The binder covers a surface of a histidine phosphatase family protein from Paenibacillus, made up of a leucine-bearing helix, the loop and short helical stretch that follow it, and neighbouring segments from near both ends of the chain. The surface mixes nonpolar and charged side chains.

Target sequence: MTTIGLIRHGSTEWNLLGKIQGALDTELTEEGREQARRLGTRLRGEAWDGIISSDLKRAKESAQLISERSGIPIAGTDGRLREKGFGQVEGTTLQERLDRWGPDWLQLELGGETDEQVRSRWLSFYADLSVKYPRSRMLIVSHGAFIGRALETMRLERRDDPLTNASLTIVRQGTAVWECTLYNCTEHLIV

The starting design is a minibinder of 84 residues: GLTPEERDIERKLERQAAADPDLFLMTAETFVQWYVRKGQLPARVLAAVRRHVAARDEAGVTAVLMRHLTNKQAYFVLDVLDVH

Co-folded model of the target and the binder:
Amino acid sequence: MTTIGLIRHGSTEWNLLGKIQGALDTELTEEGREQARRLGTRLRGEAWDGIISSDLKRAKESAQLISERSGIPIAGTDGRLREKGFGQVEGTTLQERLDRWGPDWLQLELGGETDEQVRSRWLSFYADLSVKYPRSRMLIVSHGAFIGRALETMRLERRDDPLTNASLTIVRQGTAVWECTLYNCTEHLIV
Amino acid sequence: GLTPEERDIERKLERQAAADPDLFLMTAETFVQWYVRKGQLPARVLAAVRRHVAARDEAGVTAVLMRHLTNKQAYFVLDVLDVH
């Protein structure tokens, strides 16, 4: 009975500008850092065993700030937790994508990952996690598209309810099915 | 009234607008501006969207999109919003 807390990193400048980040190593804004700190304060006193993050700066720094405020130890980073790769469209605004490739640019072969490749990275990571940390409560700091694909493998994805920066989603592996006990929660961000 | 497909599109737009209002408003304006530039929508539609964006009226923007975009065009908007 493993419990996973899935956290999308805090806001970046590129989130504000509508630029696709993918595997590019962008940084949090000060607002993004404060979001991570507020989540850390919320998690203080909760029984979490550790935090593992994507190795991209925005996720890694979010995890560090959460750890500092909550006291929950950093257990490491893992590149399999990176955002979906978007290839040639990384670093572009929507205006640039429309002008260069048109409105159906997501359907073009532009060097990004497929959703199946992203789901496979999650399954690989979780297999190792479940061996190293059996019956644990682990926080995972990652990215929007990645977390969405992970939830698909659990049959818990909600396409109509996109994950917010610094949100917390809690899932639990039962004997036969995954159960979502909290989805896209941002209560810690309300001032 | 709206068809079942149109109602589903509207609900999805409304949820995206609630989740990230700034991204929603920016995305909608950018698509409408592009469609107007390509001759697929009249300039008055862009003017309407811009008024609602300036007022931070997500519901008004949604109404403009539902009134003027084809379902295919609306799905392109939703696909982009899902990337983020």

It meets the target through helices 1, 2 and 5 and its last residue. All structures and outcomes here are computed, so every change in binding is a prediction rather than a measurement. Each variant is built on and compared with the baseline, the best design up to that point, and all substitutions are in the binder.

The first variant changes Tyr35 to Gln in helix 2 and is predicted to be neutral. The tyrosine only grazes target Pro103, and the glutamine makes no lasting contact. Nearby packing shifts, with binder Phe76 reaching target Leu98 as binder Phe31 leaves it, but the ring at position 35 appears dispensable. The starting design remains the baseline.

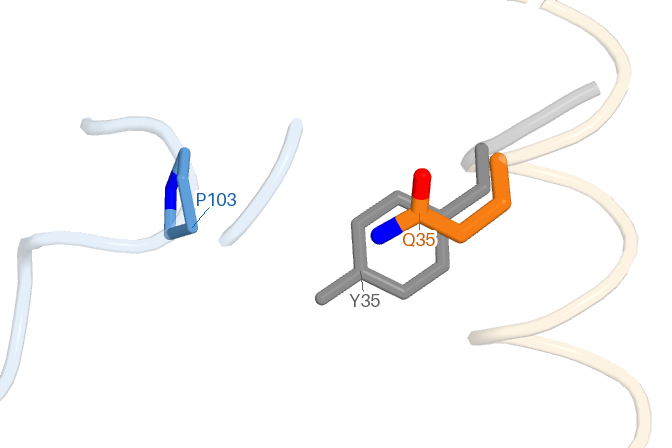
Tyr35 to Gln beside target Pro103, with the old side chain in gray, the new one in orange and the target in blue. Throughout, dashed lines are the polar contacts of just the one model drawn; the discussion ignores those that don't recur across predictions.

When Trp34 in helix 2 becomes Val, predicted affinity falls sharply. The tryptophan lies against target Leu98, Gly102 and Pro103 and hydrogen bonds to the Leu98 backbone. With valine, the binder can no longer be placed reliably on the target. A small branched side chain can neither span this patch nor donate the hydrogen bond, which probably explains the loss.

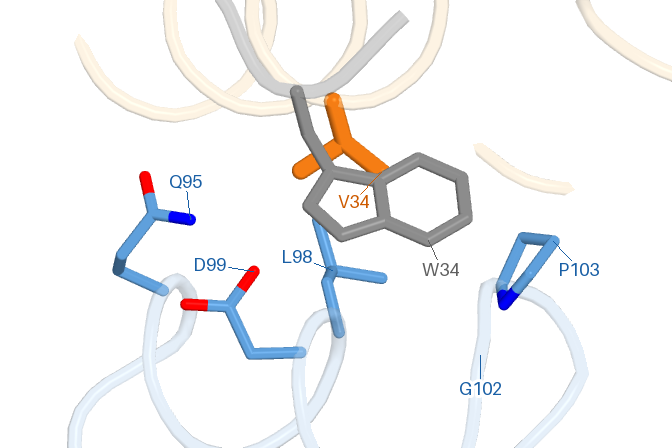
Trp34 to Val, with target Gln95, Leu98, Asp99, Gly102 and Pro103.

A variant combining Arg15 to Tyr and Gln16 to Thr in helix 1 with Thr30 to Leu in helix 2 is predicted to bind more weakly. Tyr15 keeps the contact with target Asp160, and Leu30 those with target Leu94 and Gln95, but Thr16 hardly reaches target Pro162, where the glutamine rested. Binder Met26 also loses target Leu17, while other contacts form elsewhere. No single substitution can be blamed.

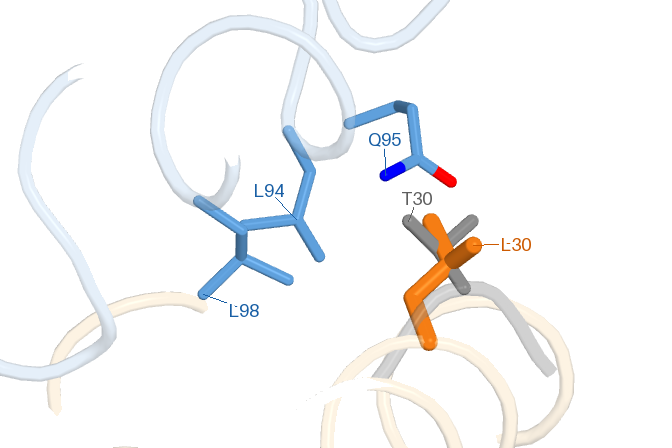
Thr30 to Leu, with target Leu94, Gln95 and Leu98.

Changing Lys12 to Arg in helix 1, along with Phe76 to Ala and Asp79 to Gln in helix 5, leaves predicted binding about the same. Arg12 sits against target Asp160 as the lysine did, and position 79 stays at the fringe of target Leu106. Ala76 gives up most of the ring's contact with target Pro103 and Asp104, which suggests that phenylalanine contributes little here, unless the other substitutions compensate. None is kept.

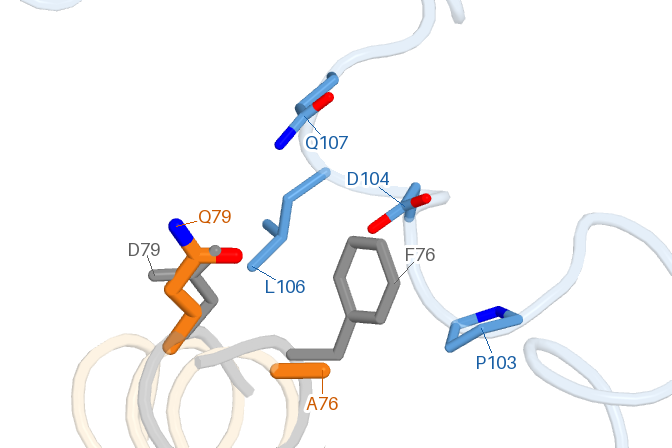
Phe76 to Ala and Asp79 to Gln, with target Pro103, Asp104, Leu106 and Gln107.

With Thr27 to Val and Thr30 to Asn in helix 2, and His84 to Asn at the chain end, the modelled interface deteriorates. Val27 and Asn30 both retain target Leu94, but Asn30 loses target Gln95. Asn84 trades the histidine's contact with target Gly18 for a hydrogen bond to target Arg8, and binder Met26 again parts from target Leu17. The new bond apparently does not make up for the other changes.

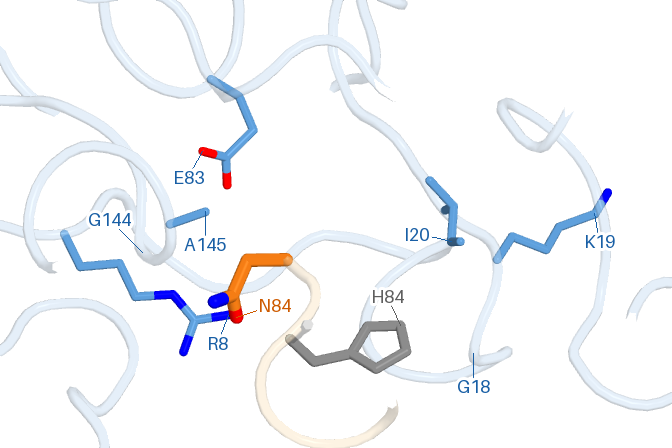
His84 to Asn, with nearby target residues including Arg8, Gly18, Lys19 and Ile20.

The helix 2 pair Met26 to Ile and Arg37 to Val is predicted to be deleterious. Methionine rests on target Leu17, whereas isoleucine only brushes target Leu16. Valine cannot replace the arginine's salt bridge with target Asp99 and makes no stable contact. Losing this charge pair is a plausible cause, although the substitutions are not tested separately.

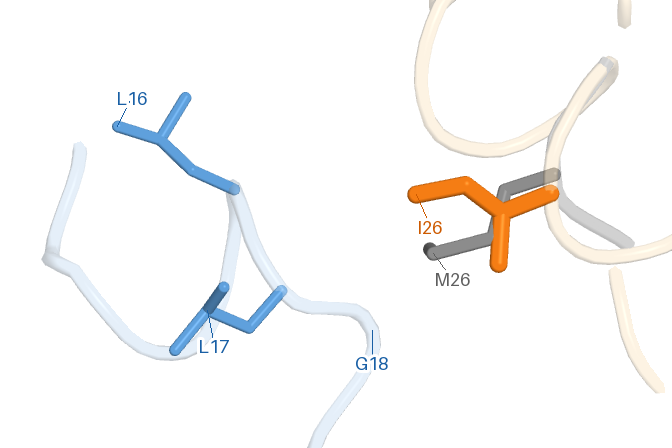
Met26 to Ile, with target Leu16, Leu17 and Gly18.

Substituting Tyr35 to Ile leaves predicted affinity essentially unchanged. The marginal contact with target Pro103 disappears and the packing of binder Phe31 and Phe76 rearranges, much as with glutamine. Since a polar and a nonpolar replacement are both tolerated, this position seems peripheral. The baseline is still the starting design.

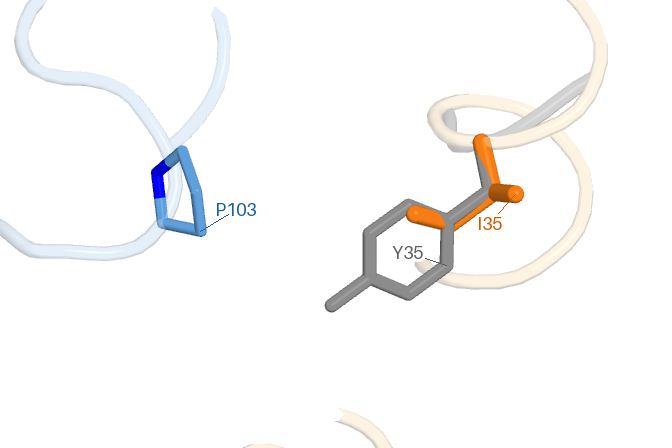
Tyr35 to Ile beside target Pro103.

For Lys12 to Arg and Arg15 to His together with Phe31 to Glu in helix 2, predicted binding is far weaker. The variant has no well-defined binding position, so its contacts cannot be read. In the baseline, Lys12 and Arg15 meet target Asp160, and Phe31 sits among target Leu94, Leu98 and Pro103. Placing a carboxylate in that nonpolar patch is the likeliest cause, though it is not isolated.

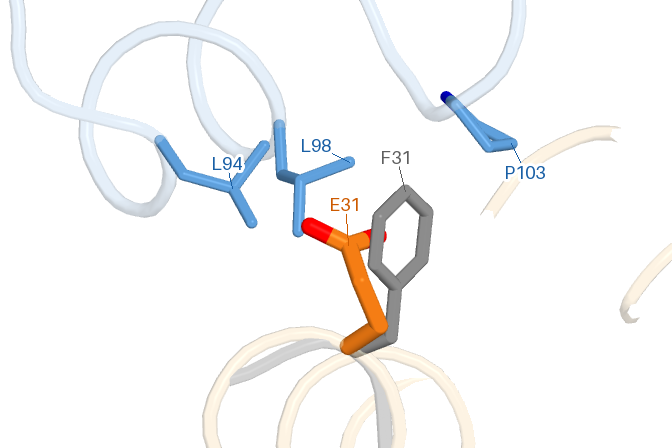
Phe31 to Glu, with the variant overlaid on the baseline's pose, beside target Leu94, Leu98 and Pro103.

Three substitutions in helix 1, Arg11 to Lys, Arg15 to Gln and Gln16 to Gly, are together predicted to be neutral. Position 11 has no consistent contact with either side chain, Gln15 scarcely meets target Asp160, and Gly16 loses target Pro162. The original contacts at positions 15 and 16 therefore seem to add little. The variant is not carried forward.

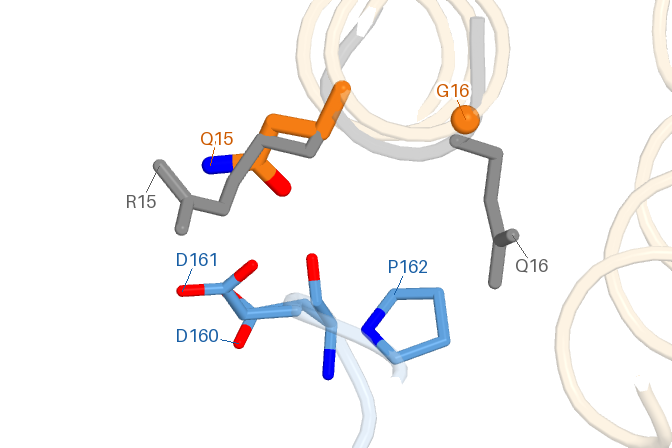
Arg15 to Gln and Gln16 to Gly, with target Asp160, Asp161 and Pro162.

On changing Val80 to Met in helix 5, predicted affinity falls. Both side chains lie against target Leu94 and Trp105, so the contacts do not explain the difference. The longer, more flexible methionine may simply fit this site less well.

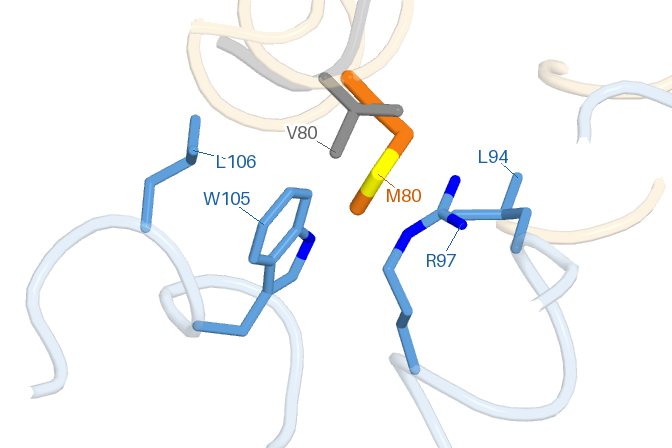
Val80 to Met, with target Leu94, Arg97, Trp105 and Leu106.

With Phe76 to Arg, also in helix 5, the design is predicted to bind more tightly. Arginine preserves the packing against target Pro103 and Asp104 and adds a salt bridge to Asp104, although binder Phe31 loses its contact with Pro103. Because the variant containing Ala76 is predicted to be neutral, the gain probably comes from the new charge pair more than from removing the ring. This variant becomes the baseline.

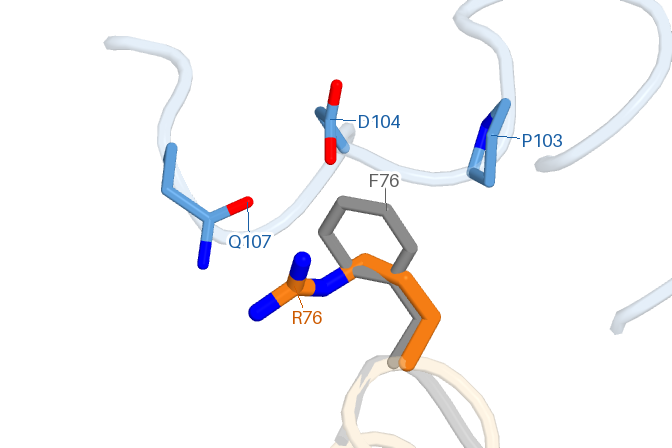
Phe76 to Arg, with target Pro103, Asp104 and Gln107.

Combining Pro42 to Lys in a loop with Val83 to Ala in helix 5 makes predicted binding weaker. Position 42 has no persistent target contact before or after. Val83 touches target Phe86 and Leu106 in this baseline, and alanine reaches only Leu106. Packing is also lost between binder Arg76 and target Asp104, and between binder His84 and target Gly18. The smaller side chain may seat the end of helix 5 less firmly, though replacing the loop proline could also matter.

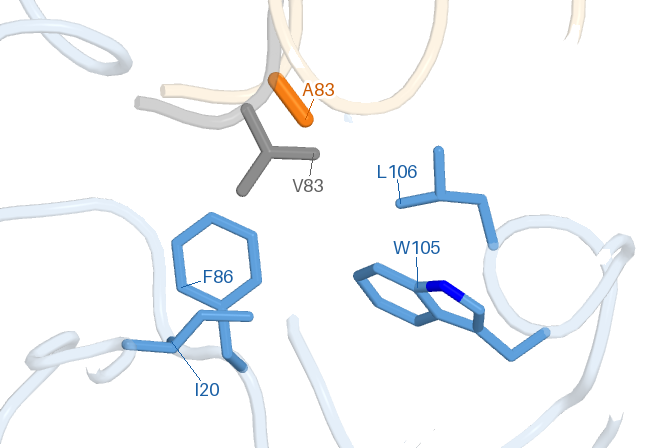
Val83 to Ala, with target Ile20, Phe86, Trp105 and Leu106.

The helix 2 set of Thr30 to Phe, Tyr35 to Met and Arg37 to Asn is predicted to be strongly deleterious. No reliable bound arrangement emerges. Phenylalanine may be too bulky where threonine meets target Leu94 and Gln95, and asparagine cannot form the salt bridge with target Asp99. Position 35 is a less likely cause, given its earlier tolerance. The Arg76 design remains the baseline.

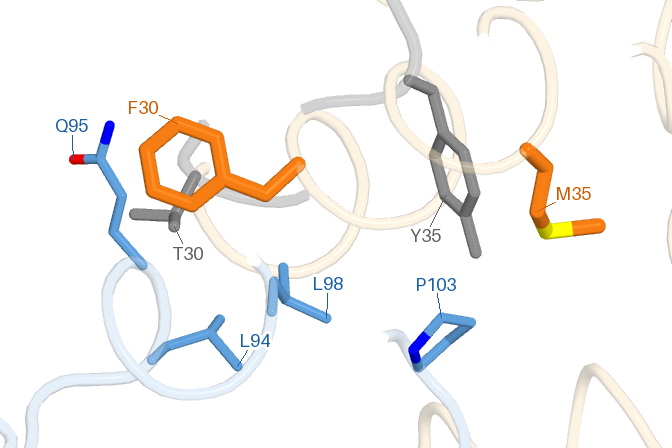
Thr30 to Phe and Tyr35 to Met, with target Leu94, Gln95, Leu98 and Pro103.

When Gln16 to His, Met26 to Gln and Val80 to Asp are introduced across helices 1, 2 and 5, predicted affinity rises. His16 keeps the contact with target Pro162, while Gln26 only skims target Leu16, Leu17 and Gly18. Asp80 still lies against target Leu94 and now forms a salt bridge with target Arg97 and a hydrogen bond to target Trp105. Elsewhere, binder Phe31 and Tyr35 settle against target Pro103, and binder Ala19 loses target Pro162.

A site that looks nonpolar from the valine's contacts thus has polar partners within reach. Satisfying them is the most plausible source of the gain, although Asp80 is not tested alone. All three substitutions enter the baseline.

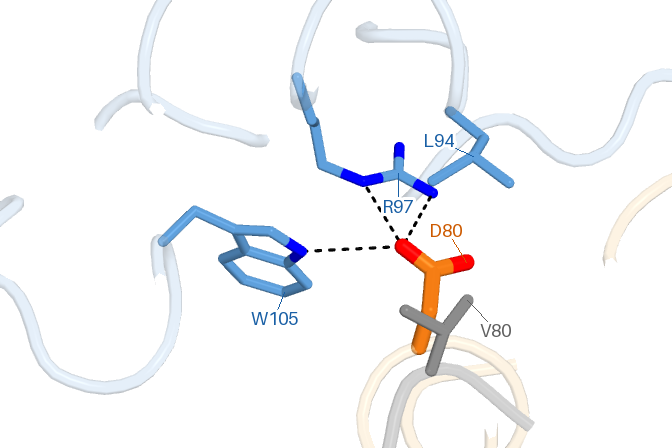
Val80 to Asp, with target Leu94, Arg97 and Trp105.

With Gln26 to Arg and Lys38 to Arg in helix 2, the modelled interface improves. Arg26 replaces the glutamine's glancing contacts with a hydrogen bond to the backbone of target Leu16, while neither residue at position 38 holds a target contact. Helix 1 adjusts too: binder Arg15 gains a salt bridge with target Asp161 and binder Ala19 returns to target Pro162, as binder Lys12 and Arg15 lose packing against target Asp160. The reach of Arg26 to a backbone carbonyl probably helps, but its share cannot be separated from the rest. Both substitutions are carried forward.

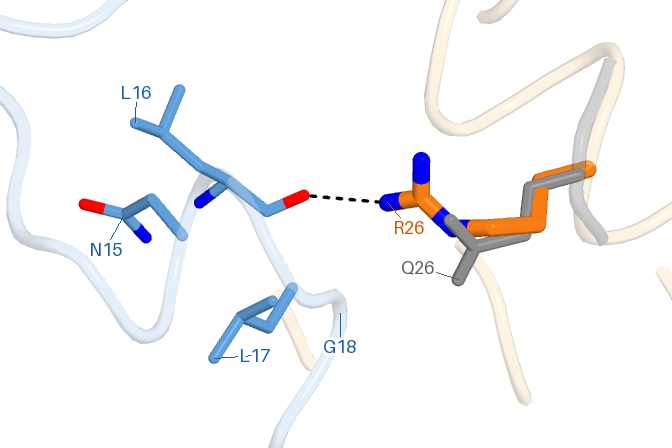
Gln26 to Arg, with target Asn15, Leu16, Leu17 and Gly18.

A variant carrying Arg15 to Lys, Asp80 to Leu and His84 to Arg is predicted to bind much more weakly. Lys15 touches target Asp160 but lacks the arginine's salt bridges with Asp160 and Asp161. Leu80 rests against target Leu94 and Trp105 without the aspartate's polar bonds. His84 lies along target Gly18, Lys19 and Ile20, its backbone hydrogen bonded to target Arg8, whereas Arg84 turns to target Pro162 and Leu163 and brings a positive charge close to Arg8. Binder Phe31 also loses its nonpolar contacts. Lost charge pairs and new repulsion probably act together, and the baseline stands.

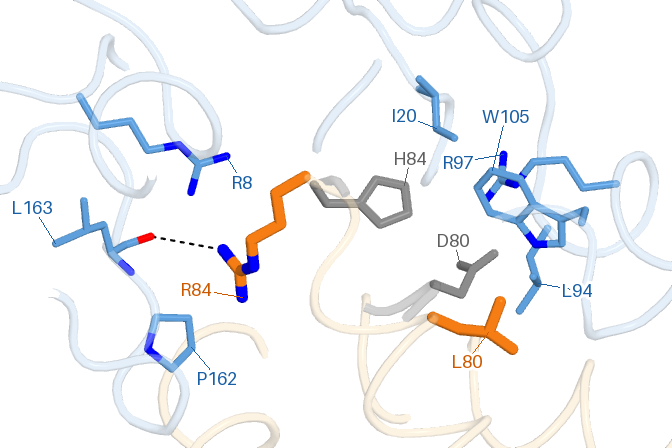
His84 to Arg and Asp80 to Leu, with target residues including Arg8, Leu94, Arg97, Trp105 and Pro162.

The best design overall differs from the start by Gln16 to His, Met26 to Arg, Lys38 to Arg, Phe76 to Arg and Val80 to Asp. Its predicted binding is far stronger than that of the starting design, and its interface is modelled with confidence.

Final sequence: GLTPEERDIERKLERHAAADPDLFLRTAETFVQWYVRRGQLPARVLAAVRRHVAARDEAGVTAVLMRHLTNKQAYRVLDDLDVH

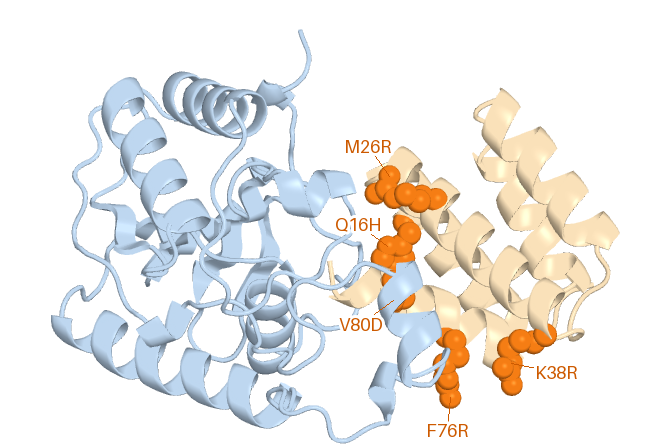
The final complex, with the target in pale blue, the binder in pale orange and the side chains that differ from the start as orange spheres.

Against this target, the predictions favor an aromatic core on helix 2, with binder Phe31 and Trp34 covering the patch formed by target Leu94, Leu98 and Pro103. The evidence is most direct for Trp34. They also favor keeping the small Thr30 beside this core, and Val83 and His84 against the target loop around Ile20, although these positions change only alongside others.

Around the core, the predictions favor matched charges: binder Arg76 with target Asp104, the one gain isolated by a single substitution, and probably binder Asp80 with target Arg97, binder Arg37 with target Asp99, and binder Arg15 with target Asp160 and Asp161. A long hydrogen bond donor at position 26 appears to suit the backbone of target Leu16, and position 35 tolerates varied side chains. The changes to avoid, by these predictions, are shrinking Trp34 or Val83, placing a charge at position 31, enlarging Thr30, removing the charge of Arg37, using a large nonpolar residue at position 80, and bringing a positive charge near target Arg8.